User: A phenylalanine sits in a helical stretch of this cyanobacterial toxin, with leucines nearby and charged side chains on either side. I have an antibody Fv to set against that surface.

The target sequence is: MQGYWLSEQAELDYREILAFTLEQWGVDQFNQYADLLENTFDRLVEMPALGSRRDDIKPGFYRYRVGQHYIFYRIAEETVQIARILHIRRNATATFFEGLRF

The starting Fv is: VH: QVQLQQSGAELVKPGASVKLSCKASGYKFKAFFIQWVKQRPGQGLEWIGEIRPGNGSTNYNQKFKGKATLTVDTSSSTAYMQLSSLTSEDSAVYYCANKLSYIAYWGQGTTLTVSS VL: DVVMTQTPLSLPVSLGDQASISCRSSQSLLDEYGKTYLHWYLQKPGQSPKLLIYKVSKRFSGVPDRFSGSGSGTDFTLKISRVEAEDLGVYFCSQDTESPITFGGGTKLEIK

Computed backbone of the complex, before any changes:
Amino acid sequence: MQGYWLSEQAELDYREILAFTLEQWGVDQFNQYADLLENTFDRLVEMPALGSRRDDIKPGFYRYRVGQHYIFYRIAEETVQIARILHIRRNATATFFEGLRF
Amino acid sequence: QVQLQQSGAELVKPGASVKLSCKASGYKFKAFFIQWVKQRPGQGLEWIGEIRPGNGSTNYNQKFKGKATLTVDTSSSTAYMQLSSLTSEDSAVYYCANKLSYIAYWGQGTTLTVSS
Amino acid sequence: DVVMTQTPLSLPVSLGDQASISCRSSQSLLDEYGKTYLHWYLQKPGQSPKLLIYKVSKRFSGVPDRFSGSGSGTDFTLKISRVEAEDLGVYFCSQDTESPITFGGGTKLEIK
């Protein structure tokens, strides 16, 4: 893959997750979780098929677990396009993926 | 501890350019957007723009397009703002700050004085 | 741009008084995801601004519980239940629901 790209919504998801981590757990945990997320994005670029298919949510979408979150992504134009990053307890329905902007 | 350390006060002549720096420490530099804010007495706080450290992409307040240029050096965890074609209206304190979903931490500010 | 209007511009108080600062936006700050990015900062004399309250009502780390935020839509309030000397300075509201980020004009909390 040529790399990864976060949607506008995924960028907001990423920032909200890290803000929560910083406030609840402090800077060391924030740093560790930020690294975990970025390393996982890199892994998906190397091996895009690691995620499970979730065509039930949106055709062509995959889901991959990282820590307490799922990364939802698709593969387009040799790029991993990260659509959303949602907590594992969130009930992810098709409406979470409407109006995505990359 | 999260810290944003800004460069020292500047005294410059009208028409010149200046480059202000903001060195981050104590956190993952790429995880925050870097913000720049202008403060003049009686004018309050004005958002200049932001830069995403990971790829260098910028978003400017339209008022400051052409005036301000934001850059980063991720290897030194340092953000920069260049101000061009300086006038007395550019005399202010300039802050860098970091933002996740809100501006969380501010630098100490750099006083810029534009005087002939 | 979203205009942020603070009242009052100056708020003289005695120590121990309750203080209330209003912030009004020119349009709703509720975004399409149900989030409201309205924040409060305190700038003490000679210092940079410091975050007090984020997303309307959430206290930032280390902020005393005498500070509280409330409001919705276009109308927001910061309250200080018992003013202490360390609370004196200029309070700013800010929105970043819409680009550009905009700030209120400030409210100076000062001793009578």

How should I read the comparisons?

Expert: Every structure and outcome comes from computational prediction, and no binding has been measured. Each variant is compared with the parent sequence, meaning the best design up to that point. HC and LC mark the antibody's heavy and light chains, each numbered sequentially, and residues without a chain label belong to the target.

User: What do HC A31F and HC Y102G do together?

Expert: They are predicted to diminish binding, so the parent sequence stays. HC Ala31 in CDR-H1 rests against Phe30, while HC Tyr102 in CDR-H3 covers Ala19 and hydrogen-bonds to Glu23. Glycine can do neither of the tyrosine's jobs, but the variant has no reliable pose to show which swap is responsible.

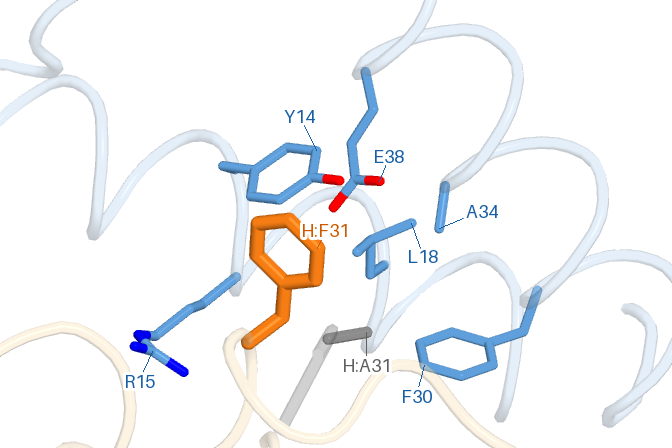
HC A31F near Tyr14, Leu18 and Phe30, with the old side chain gray, the new one orange and target residues blue. Dashes in these pictures mark polar contacts in a single prediction; a bond that most other predictions lack is treated as absent in the text.

User: And HC R52Q with LC Y37D?

Expert: The ranking is essentially unchanged, and neither is kept. HC Arg52 in CDR-H2 pairs with Glu11 but lies near the like-charged Arg15. Glutamine only grazes Arg15, perhaps giving up attraction and repulsion together. In CDR-L1, LC Asp37 loses the tyrosine's hydrogen bond to Glu16, which gains LC Lys35 as a partner. LC Tyr33 also loses its bond to Gln9.

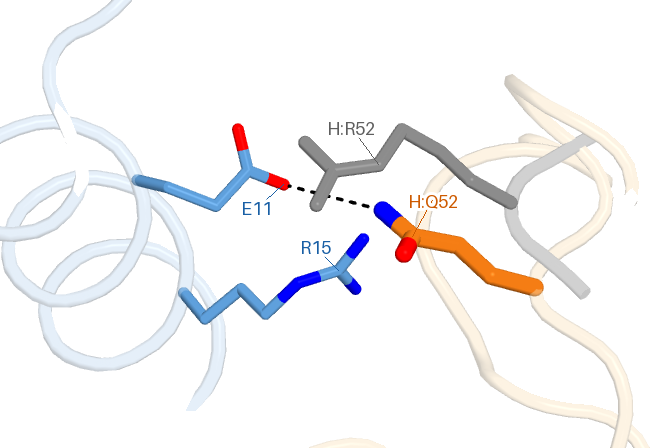
HC R52Q beside Glu11 and Arg15.

User: What about HC Y102G with LC Y33D?

Expert: This pair ranks lower and is dropped. Besides removing the tyrosine at Ala19 and Glu23, it replaces the CDR-L1 ring that lies against Gln9 and hydrogen-bonds to it. Both replacements offer less packing surface, a plausible cost, though their placement is uncertain.

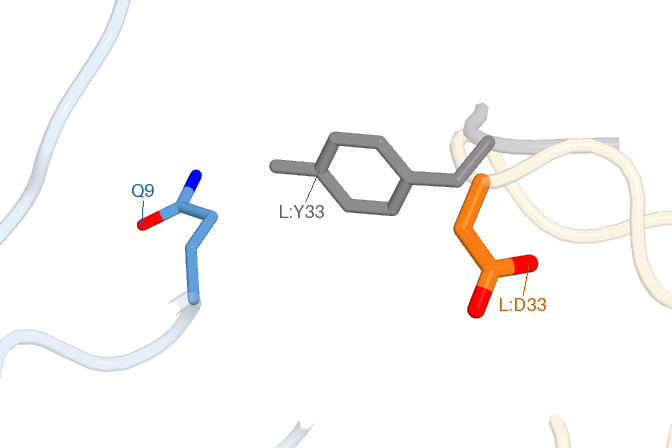
LC Y33D near Gln9, overlaid on the parent's pose.

User: How do HC A31L and HC I103L fare?

Expert: They are expected to enhance affinity, and the variant becomes the parent sequence. HC Leu31 packs against Tyr14, where the alanine touched Phe30, so a longer nonpolar side chain may suit this aromatic patch. HC position 103 in CDR-H3 has no steady contact before or after. Elsewhere, HC Tyr105 meets Leu22 and LC Lys35 pairs with Glu16, while HC Lys28 loses a backbone hydrogen bond to Asn31. Neither swap can be credited alone.

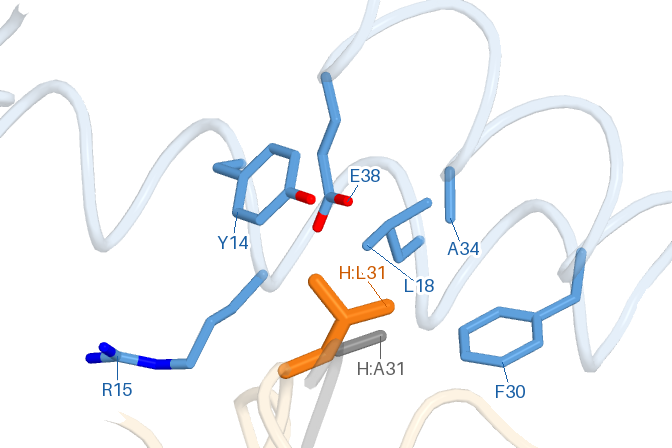
HC A31L among Tyr14, Leu18 and Phe30.

User: What happens with HC L31K and HC A104E?

Expert: The calculation disfavors them, and both are discarded. Lysine puts a charge where leucine lay against Tyr14, which may suit that patch poorly. HC Ala104 in CDR-H3 has no steady target contact, and without a dependable pose the glutamate's role is unknown.

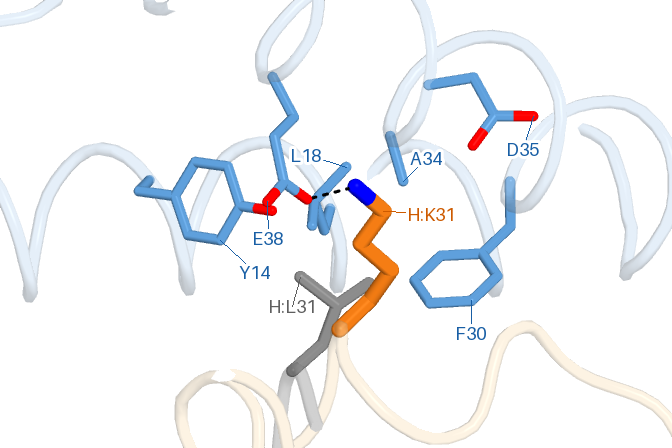
HC L31K near Tyr14, Leu18 and Phe30.

User: And HC S101W with HC Y102L?

Expert: These rank far lower, leaving the parent sequence in place. In CDR-H3, HC Ser101 fits against Glu16 and HC Tyr102 against Ala19. Tryptophan may crowd the helix, and leucine lacks the tyrosine's ring and hydroxyl, but the model cannot place the variant with confidence.

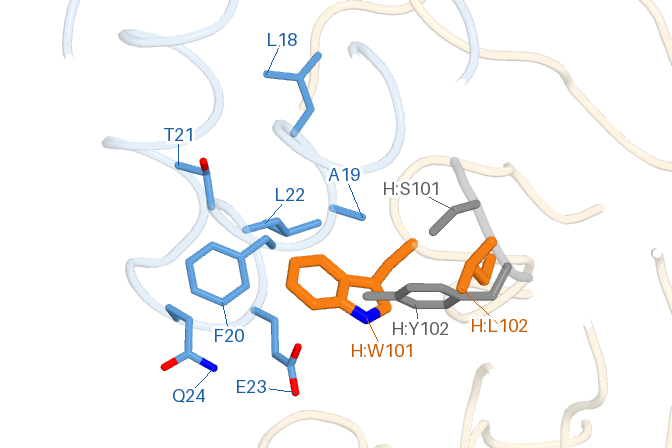
HC S101W and HC Y102L near Ala19, Phe20 and Glu23, overlaid on the parent's pose.

User: What of HC Y27F with LC K35N?

Expert: The calculation finds little difference, so neither is adopted. Either ring at HC position 27 in CDR-H1 only brushes Phe30 and Asn31, with phenylalanine also grazing Val27. LC Asn35 gives up the salt bridge to Glu16, and LC Tyr54 stops packing on Glu23. HC Lys28 regains its backbone bond to Asn31, possibly compensating.

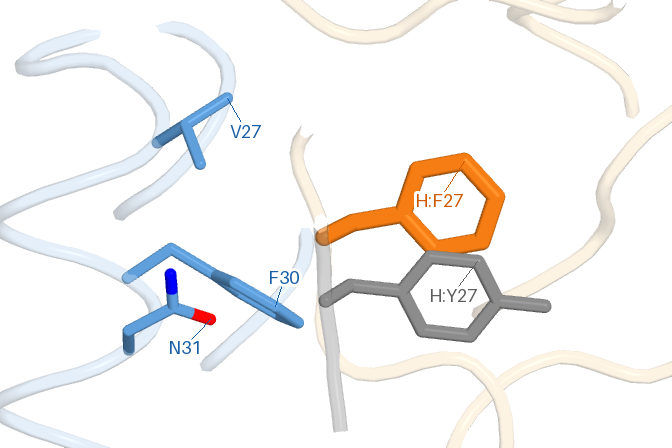
HC Y27F beside Val27, Phe30 and Asn31.

User: How about LC Y33L and LC Y54L?

Expert: They are expected to reduce affinity and are not kept. LC Tyr33 packs and hydrogen-bonds at Gln9, and the framework residue LC Tyr54 does the same at Glu23. Leucine cannot hydrogen-bond through its side chain, which may matter at these polar spots, though no trustworthy pose emerges.

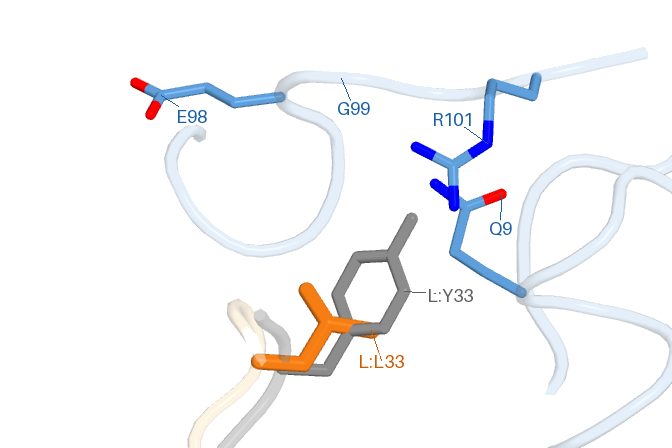
LC Y33L near Gln9, Gly99 and Arg101, overlaid on the parent's pose.

User: What do HC F32N and HC K99R give?

Expert: They are predicted to diminish binding sharply, so both are dropped. HC Phe32 in CDR-H1 packs against Phe30, an aromatic contact that asparagine would replace poorly. HC Lys99 in CDR-H3 just reaches Arg15, where a bulkier cation could be awkward. The pose is too uncertain to separate these explanations.

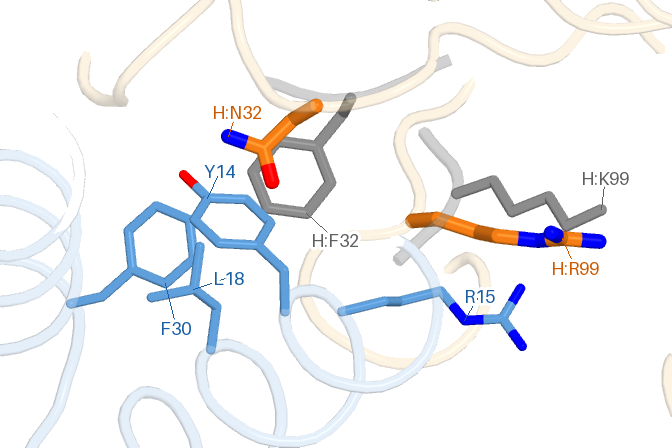
HC F32N and HC K99R near Arg15, Leu18 and Phe30.

User: And HC K28N with HC L31F?

Expert: This variant is strongly disfavored by the calculation and set aside. HC Lys28 in CDR-H1 forms salt bridges with Asp35 and Glu38, which neutral asparagine cannot make. Phenylalanine may also fit less easily than leucine beside Tyr14, but it is never tried alone and no convincing pose results.

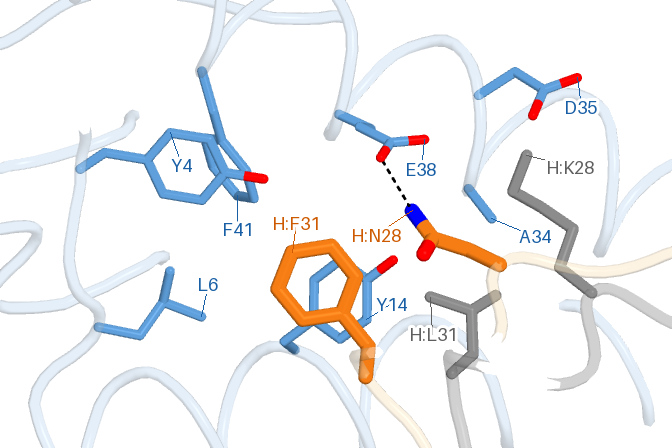
HC L31F and HC K28N near Tyr14, Asp35 and Glu38.

User: What about HC A104M with LC F60R?

Expert: They are predicted to boost binding greatly, giving a new parent sequence. In CDR-L2, LC Arg60 packs on Glu23 as the phenylalanine did and adds a salt bridge. HC Met104, like the alanine, has no steady target contact, but neighboring HC Leu103 now reaches Glu23, so it may influence the loop's shape. Meanwhile, the links from HC Lys28 to Glu38, HC Arg52 to Glu11 and LC Tyr37 to Glu16 disappear. These contacts do not readily explain so large a gain.

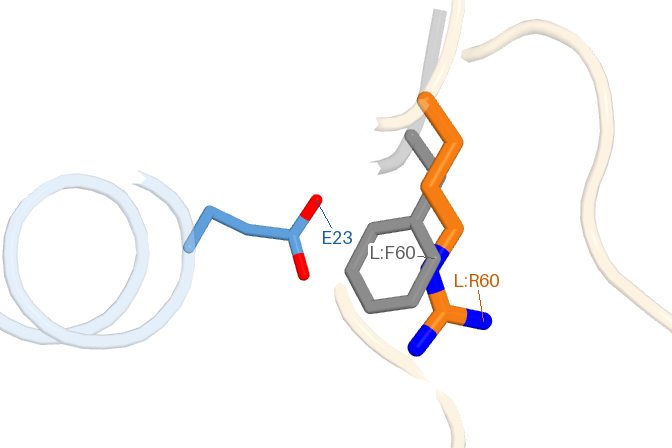
LC F60R beside Glu23.

User: How do HC K28Y and HC F32K compare?

Expert: They rank much lower, and the parent sequence stands. HC Lys28 lies along Asn31 and Ala34 and pairs with Asp35, while HC Phe32 meets Phe30. The swaps take a positive charge from an acidic patch and put one against an aromatic ring. Both seem mismatched, although the pose is unresolved.

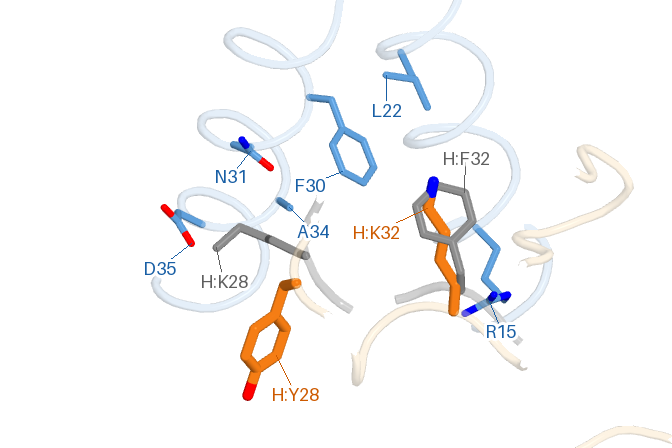
HC K28Y and HC F32K near Phe30, Asn31 and Asp35, overlaid on the parent's pose.

User: And HC K30R with HC L103E?

Expert: They are expected to reduce affinity substantially and are rejected. HC Lys30 in CDR-H1 pairs with Glu38, and arginine preserves that charge. HC Leu103 contacts Ala19, Leu22 and Glu23, so glutamate would face nonpolar surface and a like charge. That makes it the likelier cause, though no reliable pose confirms this.

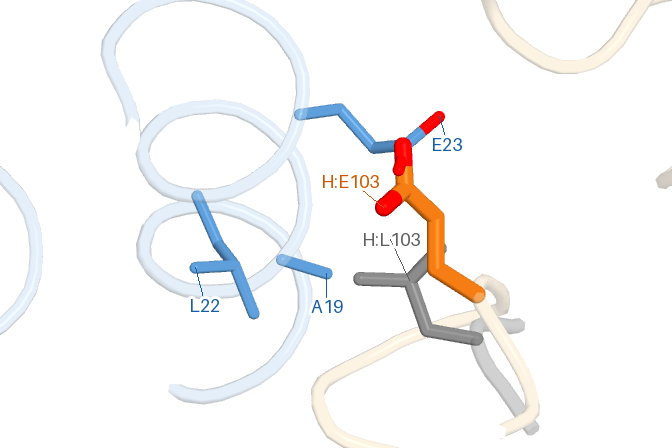
HC L103E near Ala19, Leu22 and Glu23, overlaid on the parent's pose.

User: What happens with LC K58N and LC R60F?

Expert: The calculation favors this variant, which becomes the parent sequence. Restored LC Phe60 packs on Glu23 without a salt bridge. HC Tyr102 regains a hydrogen bond to that glutamate, while HC Leu103 loses touch with it. Neither side chain at LC position 58 in CDR-L2 contacts the target steadily, so the gain has no clear source. The arginine's salt bridge appears dispensable here.

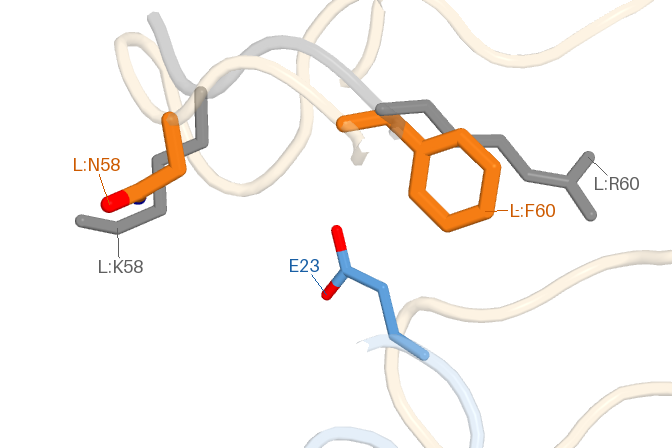
LC R60F and LC K58N, shown with Glu23.

User: What about HC L100N with LC F60H?

Expert: The pair ranks far lower and is not retained. HC Leu100 in CDR-H3 nestles among Arg15, Leu18, Ala19 and Phe30, a largely nonpolar setting that probably suits asparagine poorly. Histidine also changes the ring against Glu23, and with no credible pose their contributions cannot be separated.

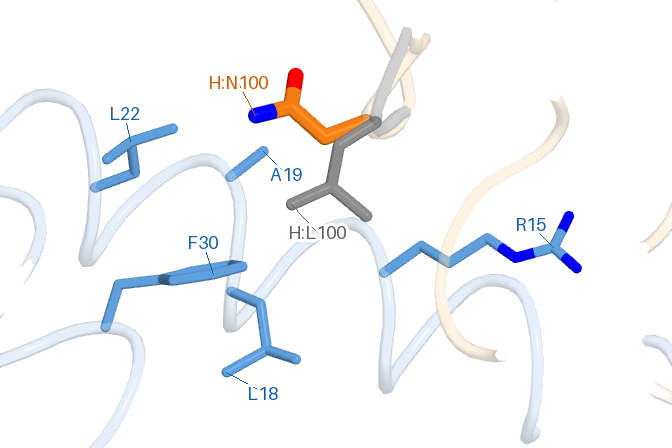
HC L100N among Arg15, Leu18, Ala19 and Phe30.

User: And HC L100M with LC E32D?

Expert: They are predicted to diminish binding markedly, so neither is kept. HC Met100 still touches Arg15, Leu18 and Phe30 but loses Ala19, suggesting that leucine's branched shape fits better. In CDR-L1, LC Asp32 keeps the salt bridge to Arg101 and avoids the glutamate's close approach to Glu8. Such modest changes do not fully explain the drop.

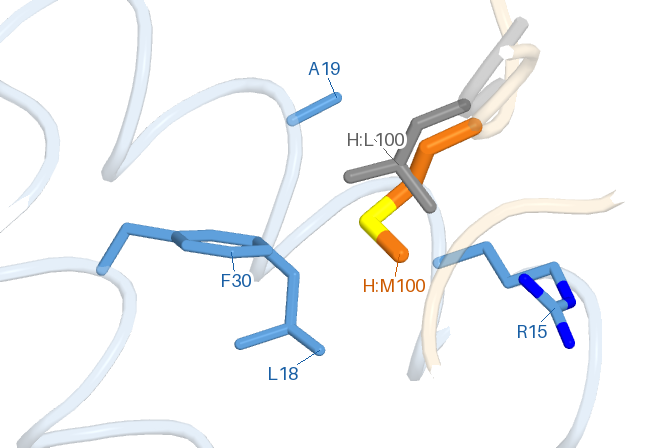
HC L100M among Arg15, Leu18, Ala19 and Phe30.

User: Which design comes out best overall?

Expert: The one carrying HC A31L, HC I103L, HC A104M and LC K58N ranks far higher than the start and has a confidently predicted interface.

Its sequence is: VH: QVQLQQSGAELVKPGASVKLSCKASGYKFKLFFIQWVKQRPGQGLEWIGEIRPGNGSTNYNQKFKGKATLTVDTSSSTAYMQLSSLTSEDSAVYYCANKLSYLMYWGQGTTLTVSS VL: DVVMTQTPLSLPVSLGDQASISCRSSQSLLDEYGKTYLHWYLQKPGQSPKLLIYKVSNRFSGVPDRFSGSGSGTDFTLKISRVEAEDLGVYFCSQDTESPITFGGGTKLEIK

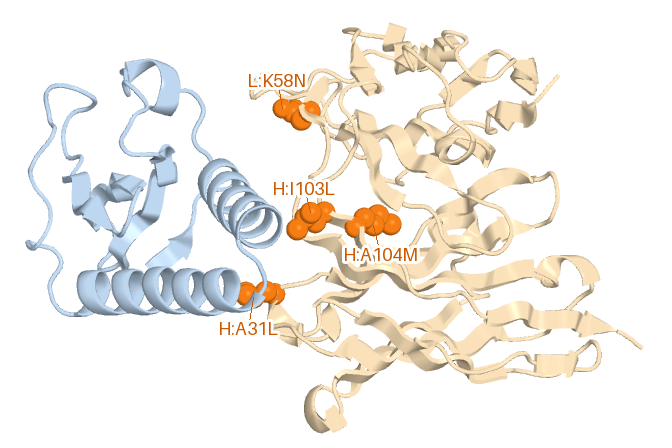
The whole final complex, with the target pale blue, the binder pale orange and side chains that differ from the start as orange spheres.

User: So what does this target want from a binder?

Expert: The predictions favor nonpolar side chains over Leu18, Ala19, Leu22 and Phe30. In the final model these are leucines at HC positions 31, 100 and 103, together with HC Phe32. Small HC Ser101 fits against Arg15 and Glu16. HC Met104 and LC Asn58 accompany gains without touching the target steadily.

Around that core, the model favors tyrosines that both pack and hydrogen-bond: HC Tyr102 at Ala19 and Glu23, and LC Tyr33 at Glu8 and Gln9. Complementary charges line the rim, with HC Lys28 at Asp35, LC Lys55 at Glu16 and LC Glu32 at Arg101, though some salt bridges can go without a predicted penalty.

Since the swaps come in pairs, rules for single positions remain inferences. With that caution, the predictions favor avoiding polar or charged replacements in the core, aromatic bulk at HC positions 31 and 101, methionine at HC position 100, and the loss of HC Lys28 or either of those tyrosines.